# Reading a Helical Binder Against an Acetyltransferase

The target is a GNAT family acetyltransferase from Bacillaceae.

Target sequence: MNVEKWYKGDDLQEIIQMIRETICDDDCSPYSEKQREAWAAGFLDTQGLCERLKKSSTWVVRENGRVIGLGSLYKDVVDLLYVHKYSRRRGVASLLLHKLMEEAVQQRRCLLTTEASFPAVPFFESHGFAAVAEQTKVVRGISIKNVQMCKEWHNEDDPRVKNSIKN

Starting binder sequence: MSRKEIFKEAARELKKLLKEAFDNDKVFDVEKFRNQYPSVPKKEIRALIVFFYFAFRNGEKFPSLLA

Co-folded model of the target and the binder:
């Protein structure tokens, strides 16, 4: 099980299929079938997804040659975090989020934000995010609720800031 | 200035500074901003930051992205 940097030219169809299966094949979801279909339809635009992933620091997890997870960091935003249904509870999401948090520190960010589905809220809370606000998005005419979340940390602990005084 | 007016000023200044940082891919110094507006609760500044960042991200044009 490897965390790998995603590059333009990697097969997006496998990623799209994994995301859509993750959204649509969840019988325990608090979202309706109509909400899940509207949400998943946003990933049918292969070119748009490609541009979104290119503008981000994007990482995938592979197991036995298959993509089982995707995470992306866009500026201060954990933009995408998807783990295949059958690979959940094996630490894949934590591996991806830890990689994204490492990237944020390397970029000298002092906070991360995300829009979490209701089932994802406890996961983000366990990694130090706090719920900030519930919001409603209208996607293809369908109202979908999620939770805006934030994690902050202190810049003064950044070794690069502290070490700049020595020179 | 009333607490409501201070909050409105802080929100306006925060939006400006966050937009500049977002557009130029620069780090926003949250603690410096909080020190400038000490009467605004930390939780409210956090909520505004999150609100503005998602507003900015949602306003970006991706050729075929639907949200």
């Amino acid at each position: 099980m490897n965390v790998e940097k995603w590059y333009k030219g990697d097969d997006l169809q496998e990623i799209i299929q994994m995301i859509r299966e993750t959204i649509c094949d969840d019988d325990c979801s608090p979202y309706s079938e109509k909400q899940r279909e509207a949400w998943a339809a946003g990933f049918l635009d292969t070119q748009g997804l490609c541009e979104r992933l290119k503008k981000s620091s994007t990482w995938v997890v592979r197991e036995n040659g298959r993509v089982i997870g995707l995470g992306s960091l866009y500026k201060d935003v954990v933009d995408l975090l998807y783990v295949h249904k059958y690979s959940r509870r094996r630490g894949v999401a934590s591996l991806l989020l830890h990689k994204l948090m490492e990237e944020a520190v390397q970029q000298r960010r002092c906070l991360l934000t995300t829009e979490a589905s209701f089932p994802a809220v406890p996961f983000f809370e366990s990694h130090g995010f706090a719920a900030v606000a519930e919001q409603t998005k209208v996607v293809r005419g369908i109202s979908i609720k999620n939770v805006q979340m934030c994690k902050e940390w202190h810049n003064e602990d950044d070794p690069r800031v502290k070490n700049s005084i020595k020179n | 200035m009333s607490r409501k007016e201070i909050f409105k000023e802080a929100a306006r200044e925060l939006k400006k500074l966050l937009k500049e940082a977002f557009d130029n891919d620069k780090v926003f110094d949250v603690e410096k901003f909080r020190n400038q507006y000490p009467s605004v609760p930390k939780k409210e500044i956090r909520a505004l930051i999150v609100f503005f960042y998602f507003a900015f991200r949602n306003g970006e044009k991706f050729p075929s992205l639907l949200a």

Every structure and every outcome below is computed, not measured, so whether any of these designs really binds is unknown.

## The C-terminal tail and helix 2

**Round 1.** The starting design is the first working design. What happens on a swap from S to Y at position 64, in the binder's C-terminal loop?

Prediction: the modelled interface holds about level, and the working design stays as it is. Binder S64 has no steady target contact. Y64 packs on target G42 and R52 and hydrogen-bonds to the backbone of G42. The extra contact probably adds little because it lies at the rim of the interface.

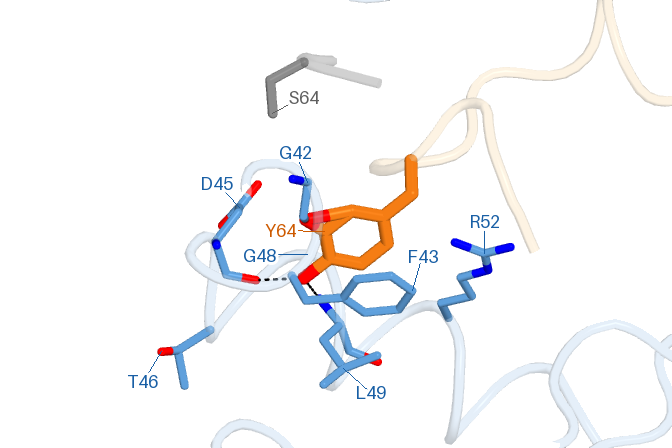
Close-up of S64Y, with the old binder laid onto the new pose: old side chain gray, new one orange, target residues G42, F43, D45, T46, G48, L49 and R52 blue. Only one of the repeated predictions is pictured each time, with dashes for its possible hydrogen bonds; the text follows the consensus of the predictions, so the two can differ.

**Round 2.** What does a swap from V to R at position 30, in helix 2 of the binder, do?

Prediction: it is predicted to impair binding, so V30 stays. Binder V30 packs on target C110, and the model offers no reliable placement for R30. A likely reason is that a long, charged side chain is a poor substitute for a small nonpolar one here.

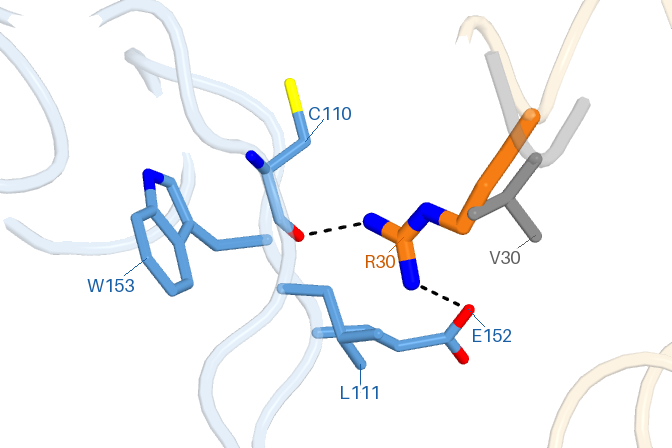
Close-up of V30R, with target residues C110, L111, E152 and W153.

## Along helix 3

**Round 3.** Binder position 54 sits in helix 3. What follows a swap from F to N?

Prediction: binding is predicted to stay about the same, and F54 is kept. F54 packs on target V77, T113, T114 and E115, whereas N54 hydrogen-bonds to target Q135 and K137. The pose shifts too: binder R57 gains packing on V77, E60 loses its hydrogen bond and packing on Y74, and F62 no longer packs on K55. The new polar contacts may roughly offset the lost packing.

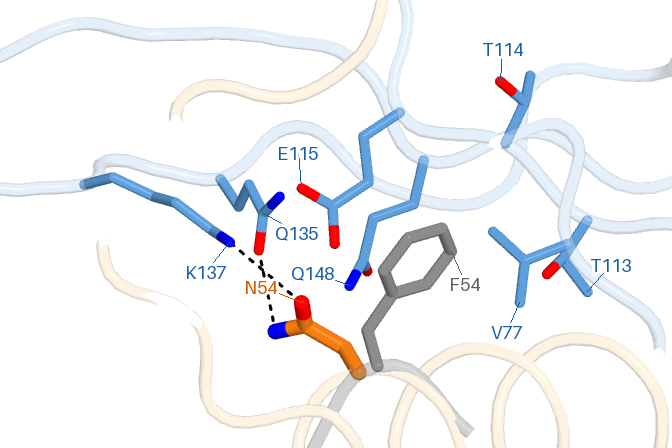
Close-up of F54N, with target residues V77, T113, T114, E115, Q135, K137 and Q148.

**Round 4.** Three swaps arrive together: F to P at position 22 in helix 1, and R to M at position 46 and R to Q at position 57, both in helix 3. How does the binder fare?

Prediction: the modelled interface deteriorates, and none of the three is carried forward. Binder F22 packs on target Y74 and K75, with a backbone hydrogen bond to K75. R46 packs on V132 and C150 and forms a salt bridge with E152. R57 packs on Y74 and pairs with D79, though it also sits near the like-charged R52. No new contact can be read with confidence. Both arginine swaps remove a positive charge that faces an acidic residue, which may contribute, but the round cannot separate the three.

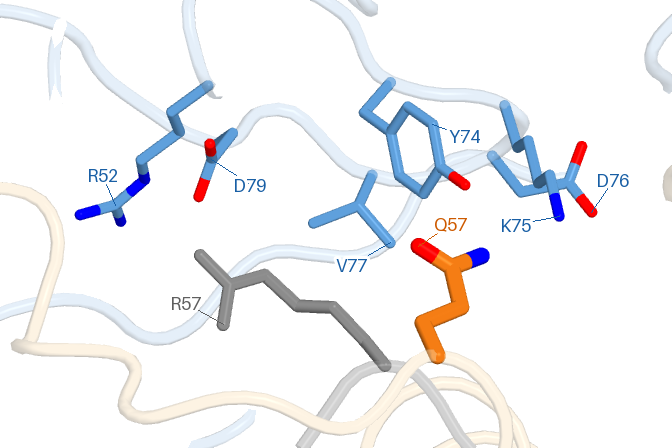
Close-up of R57Q, with target residues R52, Y74, K75, D76, V77 and D79.

**Round 5.** What does a swap from E to V at position 60, near the end of helix 3, do?

Prediction: it is predicted to destabilize the complex, and E60 stays. Binder E60 packs on target Y74 and hydrogen-bonds to it; V60 has no dependable modelled placement. Valine's side chain cannot form that hydrogen bond, which probably counts against it.

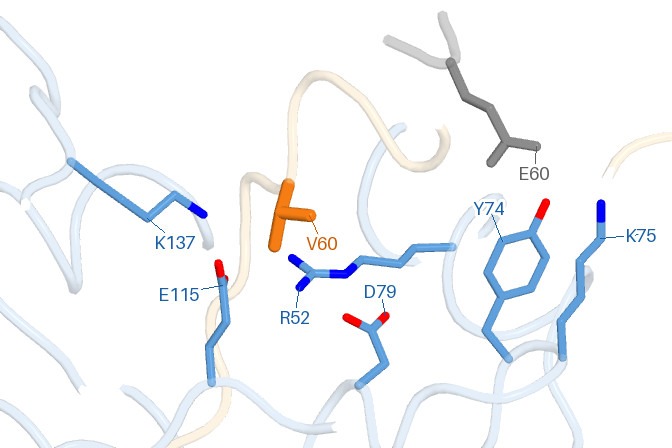
Close-up of E60V, with the variant laid onto the working design's pose and target residues R52, Y74, K75, D79, E115 and K137.

**Round 6.** R46 now changes alone. Does a swap from R to K at position 46, which keeps the positive charge, keep the binding?

Prediction: no, the modelled interface deteriorates and R46 remains. R46 packs on target V132 and C150 and pairs with E152, while K46 cannot be placed with confidence. Charge alone seems not to be enough here; lysine is also a slimmer group than arginine at its charged end.

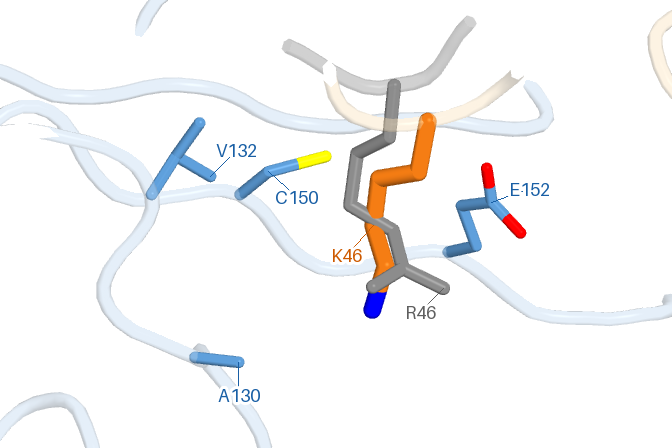
Close-up of R46K, with target residues A130, V132, C150 and E152.

**Round 7.** What if the swap at position 46 is R to V, which gives up the charge?

Prediction: binding is predicted to hold about level, with R46 still in the working design. V46 keeps packing on target C150 but loses V132 and the salt bridge with E152. The pose shifts, and binder F62 loses its packing on K55. Valine's nonpolar contact may partly make up for the missing charge pair, so that pair does not look indispensable in this version of the binder.

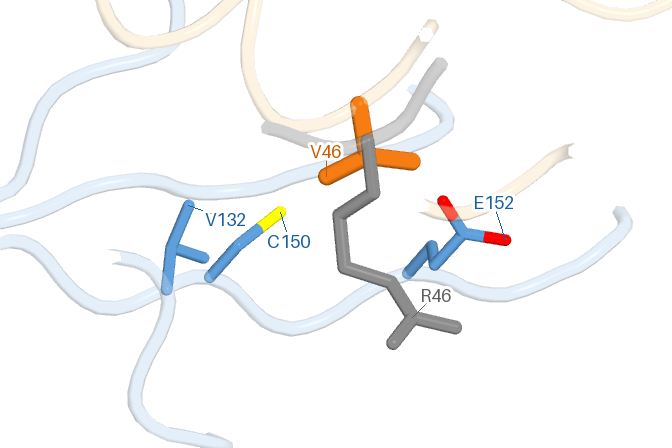
Close-up of R46V, with target residues V132, C150 and E152.

**Round 8.** Three swaps come at once: D to L at position 25 in the loop after helix 1, R to K at position 46, and E to W at position 60. What is the result?

Prediction: the trio is predicted to impair binding severely, and all three are dropped. Binder D25 forms a salt bridge with target R109, R46 pairs with E152 and packs on V132 and C150, and E60 packs on and hydrogen-bonds to Y74. The model gives no trustworthy replacement contacts. Losing the negative charge opposite R109 may add to the harm, although R46K already does worse alone and the shares cannot be divided.

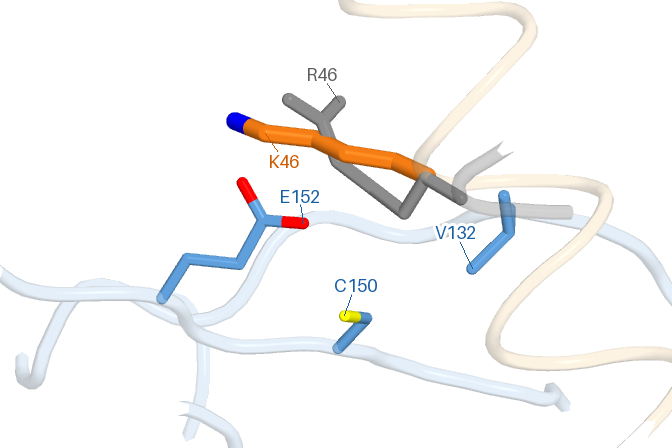
Close-up of R46K, with target residues V132, C150 and E152.

## Helix 2, helix 3 and the tail

**Round 9.** Three more swaps are made together: V to T at position 30, K to L at position 61 near the end of helix 3, and S to E at position 64. What changes?

Prediction: the modelled interface improves by a wide margin, and T30, L61 and E64 all enter the working design. Binder L61 packs on target R52, K55 and Y74, where K61 has no steady contact. T30 gives up packing on C110 for a faint touch on E152, and E64 sits near the like-charged D45. The pose shifts: R57 gains a salt bridge with E115, and E60 a backbone hydrogen bond to K55. In exchange, Y53 loses its hydrogen bond to D76, F62 its packing on K55, and L65 its packing on R52. L61's nonpolar packing is a plausible contributor, but no single swap can be credited.

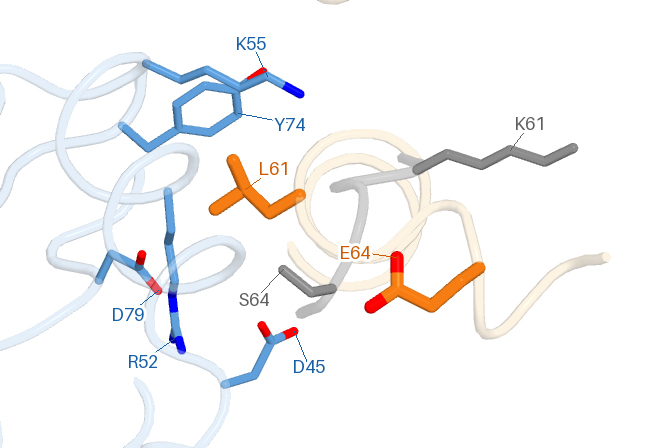
Close-up of K61L and S64E, with the old binder laid onto the new pose and target residues D45, R52, K55, Y74 and D79.

**Round 10.** Position 66 lies in the binder's tail. What does a swap from L to G do?

Prediction: it is predicted to destabilize the complex, so L66 stays. Neither residue has a steady target contact, but the pose shifts. Y53 gains a hydrogen bond to target D76, while E60 loses its backbone hydrogen bond to K55, L61 its packing on K55, and F62 its packing on R52. Those losses may outweigh the gain, though why a tail swap causes them is unclear.

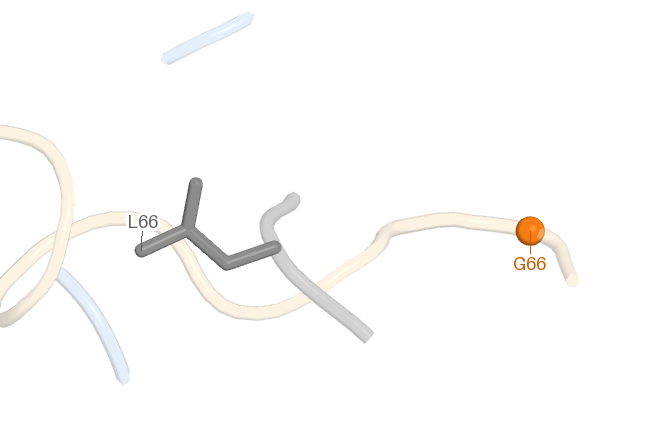
Close-up of L66G, where no target residue is close enough to be drawn.

**Round 11.** Three swaps again: R to K at position 34 in helix 2, R to H at position 46, and E to I at position 60. How does the set perform?

Prediction: the modelled interface deteriorates badly, and none is kept. K34 preserves R34's salt bridge with target E152. H46 hydrogen-bonds to E152 but loses R46's salt bridge and its packing on C150. I60 only grazes Y74, whereas E60 packs on and hydrogen-bonds to Y74, pairs with K75, and makes a backbone hydrogen bond to K55. Elsewhere, L61 stops packing on R52. Isoleucine cannot replace glutamate's charge beside K75, a likely part of the loss, but the swaps are not separated.

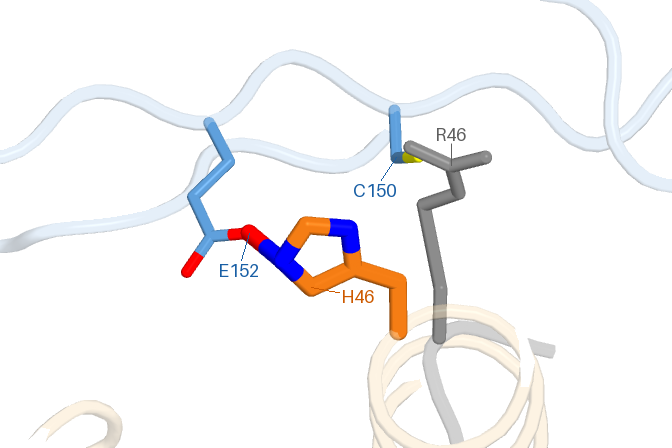
Close-up of R46H, with target residues C150 and E152.

**Round 12.** Position 54 returns. What does a swap from F to L do?

Prediction: it is predicted to improve binding, and L54 joins the working design. Both side chains pack on the same target residues: V77, T113, T114, E115 and Q148. The contacts therefore do not explain the gain; leucine may simply fit this space better while staying nonpolar.

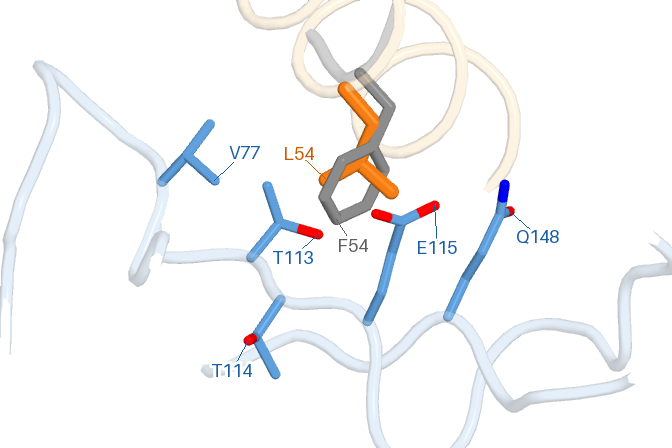
Close-up of F54L, with target residues V77, T113, T114, E115 and Q148.

## Helix 1 and the tail

**Round 13.** What happens on a swap from F to S at position 22, in helix 1?

Prediction: the swap is predicted to destabilize the complex strongly, and F22 stays. Binder F22 packs on target Y74 and K75 and makes a backbone hydrogen bond to K75; S22 finds no reliable modelled position. Serine is small and polar, so it probably cannot replace the aromatic packing.

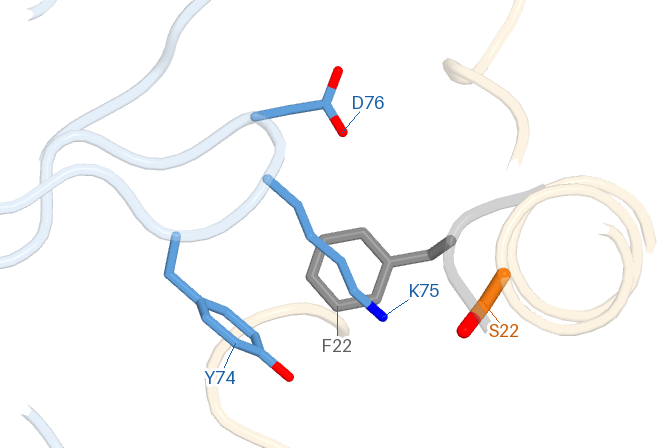
Close-up of F22S, with the variant laid onto the working design's pose and target residues Y74, K75 and D76.

**Round 14.** The L to G swap at position 66 is repeated, now with L54 present. Is the result the same as before?

Prediction: not quite, as binding is predicted to stay about level this time. L66 is still retained. Neither side touches the target steadily, and no other contact changes. The effect seems to depend on the rest of the binder, for reasons the contacts do not show.

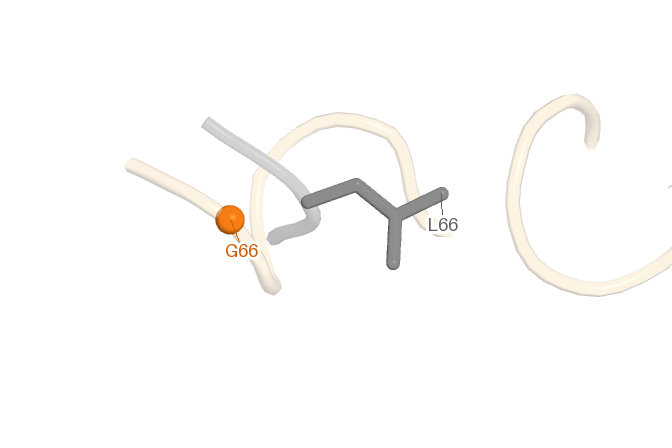
Close-up of L66G in the L54 background, where no target residue is close enough to be drawn.

## Around target E152

**Round 15.** What does a swap from R to Y at position 34, in helix 2, do?

Prediction: the modelled interface improves, and Y34 enters the working design. Binder R34 forms a salt bridge with target E152; Y34 packs on E152 and hydrogen-bonds to it. T30 now packs on C110 and hydrogen-bonds to E152, and Y53 regains its hydrogen bond to D76. Against this, R46 loses packing on C150, and L54 loses V77 and T114. Tyrosine offers both an aromatic ring and a polar group, which may suit this spot.

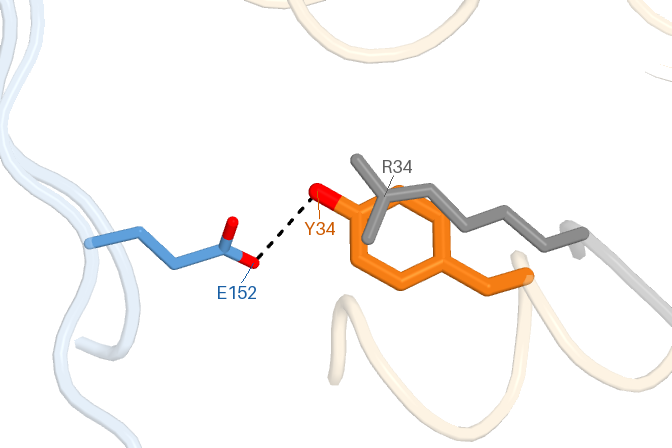
Close-up of R34Y, with target residue E152.

**Round 16.** With Y34 in place, what does a swap from R to H at position 46 do?

Prediction: it is predicted to impair binding greatly, so R46 stays. R46 forms a salt bridge with target E152; H46 packs on C150 and E152 and hydrogen-bonds to E152. L54 trades packing on T113 for T114, T30 loses C110, and Y53 loses T113. Histidine carries a weaker positive charge than arginine at neutral pH, a possible factor, but the contacts do not account for so large a drop.

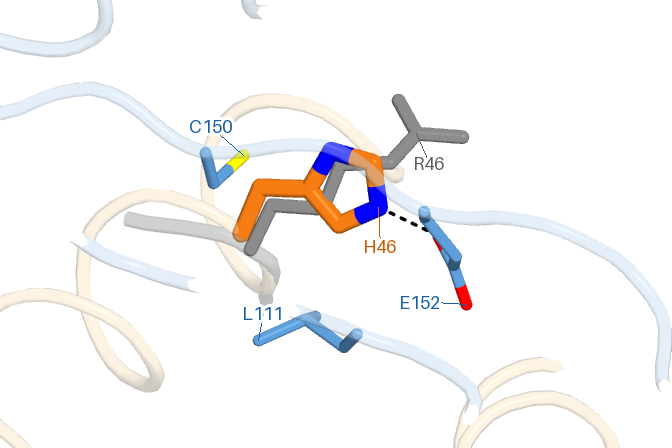
Close-up of R46H, with target residues L111, C150 and E152.

## Helix 1, helix 3 and the loop between helices 1 and 2

**Round 17.** Position 23 is in helix 1. What does a swap from D to Y do?

Prediction: the modelled interface deteriorates, and D23 is kept. Both side chains only brush target K75. Removing a negative charge near that lysine may be unfavorable.

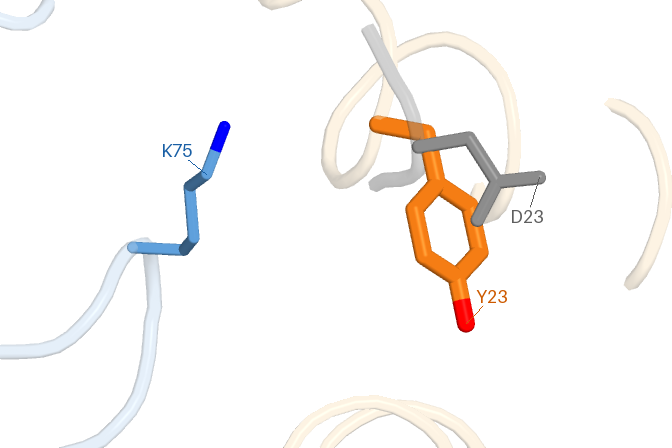
Close-up of D23Y, with target residue K75.

**Round 18.** What follows a swap from A to W at position 47, in helix 3?

Prediction: it is predicted to impair binding, and A47 remains. Binder A47 grazes target V132, while W47 packs on it, and E31 gains a hydrogen bond to H154. Added contact does not help here; tryptophan's bulk may be hard to accommodate.

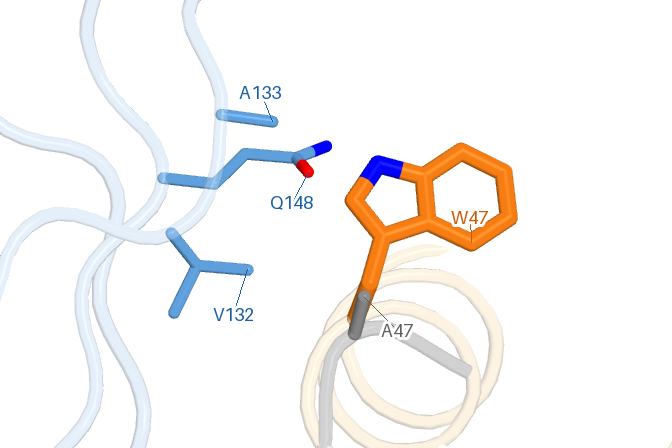
Close-up of A47W, with target residues V132, A133 and Q148.

**Round 19.** What does a swap from F to R at position 28, in the loop between helices 1 and 2, do?

Prediction: the complex is predicted to be much less stable, and F28 stays. Both side chains merely skim target C110, but the pose shifts: V27 loses packing on R108, I49 on L111, and L61 on K55. Arginine's positive charge may be unwelcome near target R108 and R109.

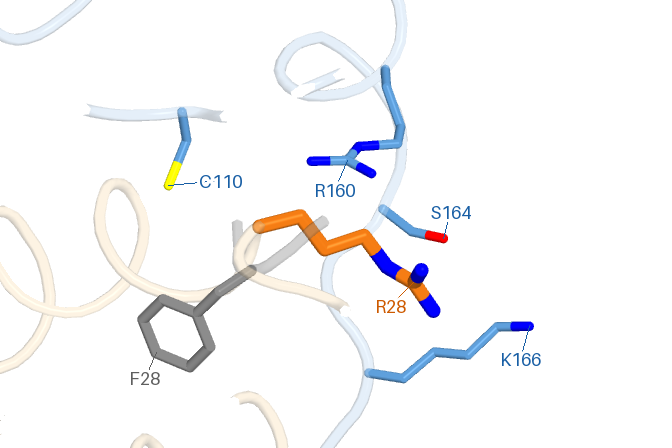
Close-up of F28R, with target residues C110, R160, S164 and K166.

## The whole interface

The best design overall is the one from round 15, carrying T30, Y34, L54, L61 and E64. It is predicted to bind far better than the starting design.

Final binder sequence: MSRKEIFKEAARELKKLLKEAFDNDKVFDTEKFYNQYPSVPKKEIRALIVFFYLAFRNGELFPELLA

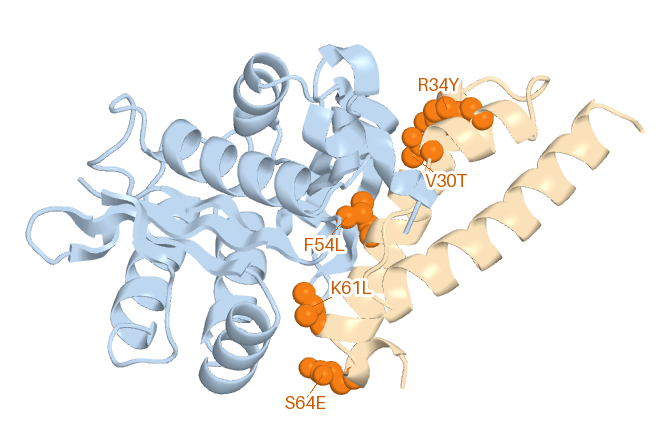
The whole final complex, with the target pale blue, the binder pale orange, and the side chains that differ from the start shown as orange spheres.

## What this target wants from a binder

Around target Y74 and K75, the predictions favor an aromatic residue at binder position 22 and glutamate at 60. Serine at 22 does far worse alone. Valine at 60 does worse alone, and the tryptophan and isoleucine versions fail only in company.

Facing target E152, they favor tyrosine at 34 and arginine at 46. Lysine and histidine at 46 both do worse alone, yet valine holds level in the starting design, so the arginine is preferred rather than proven essential.

Along target T113, E115 and Q148, leucine suits position 54 better than phenylalanine; asparagine merely matches phenylalanine. Leucine at 61 packs well on R52, K55 and Y74, but its benefit arrives with T30 and E64 and cannot be singled out. R57, which pairs with D79 and E115, and D25, which pairs with R109, look worth keeping on charge grounds, though neither is tested alone.

The predictions advise against arginine at 30 or 28, tyrosine at 23, and tryptophan at 47. They also caution against judging a swap by its new contacts alone: W47 and H46 both gain some and still do worse.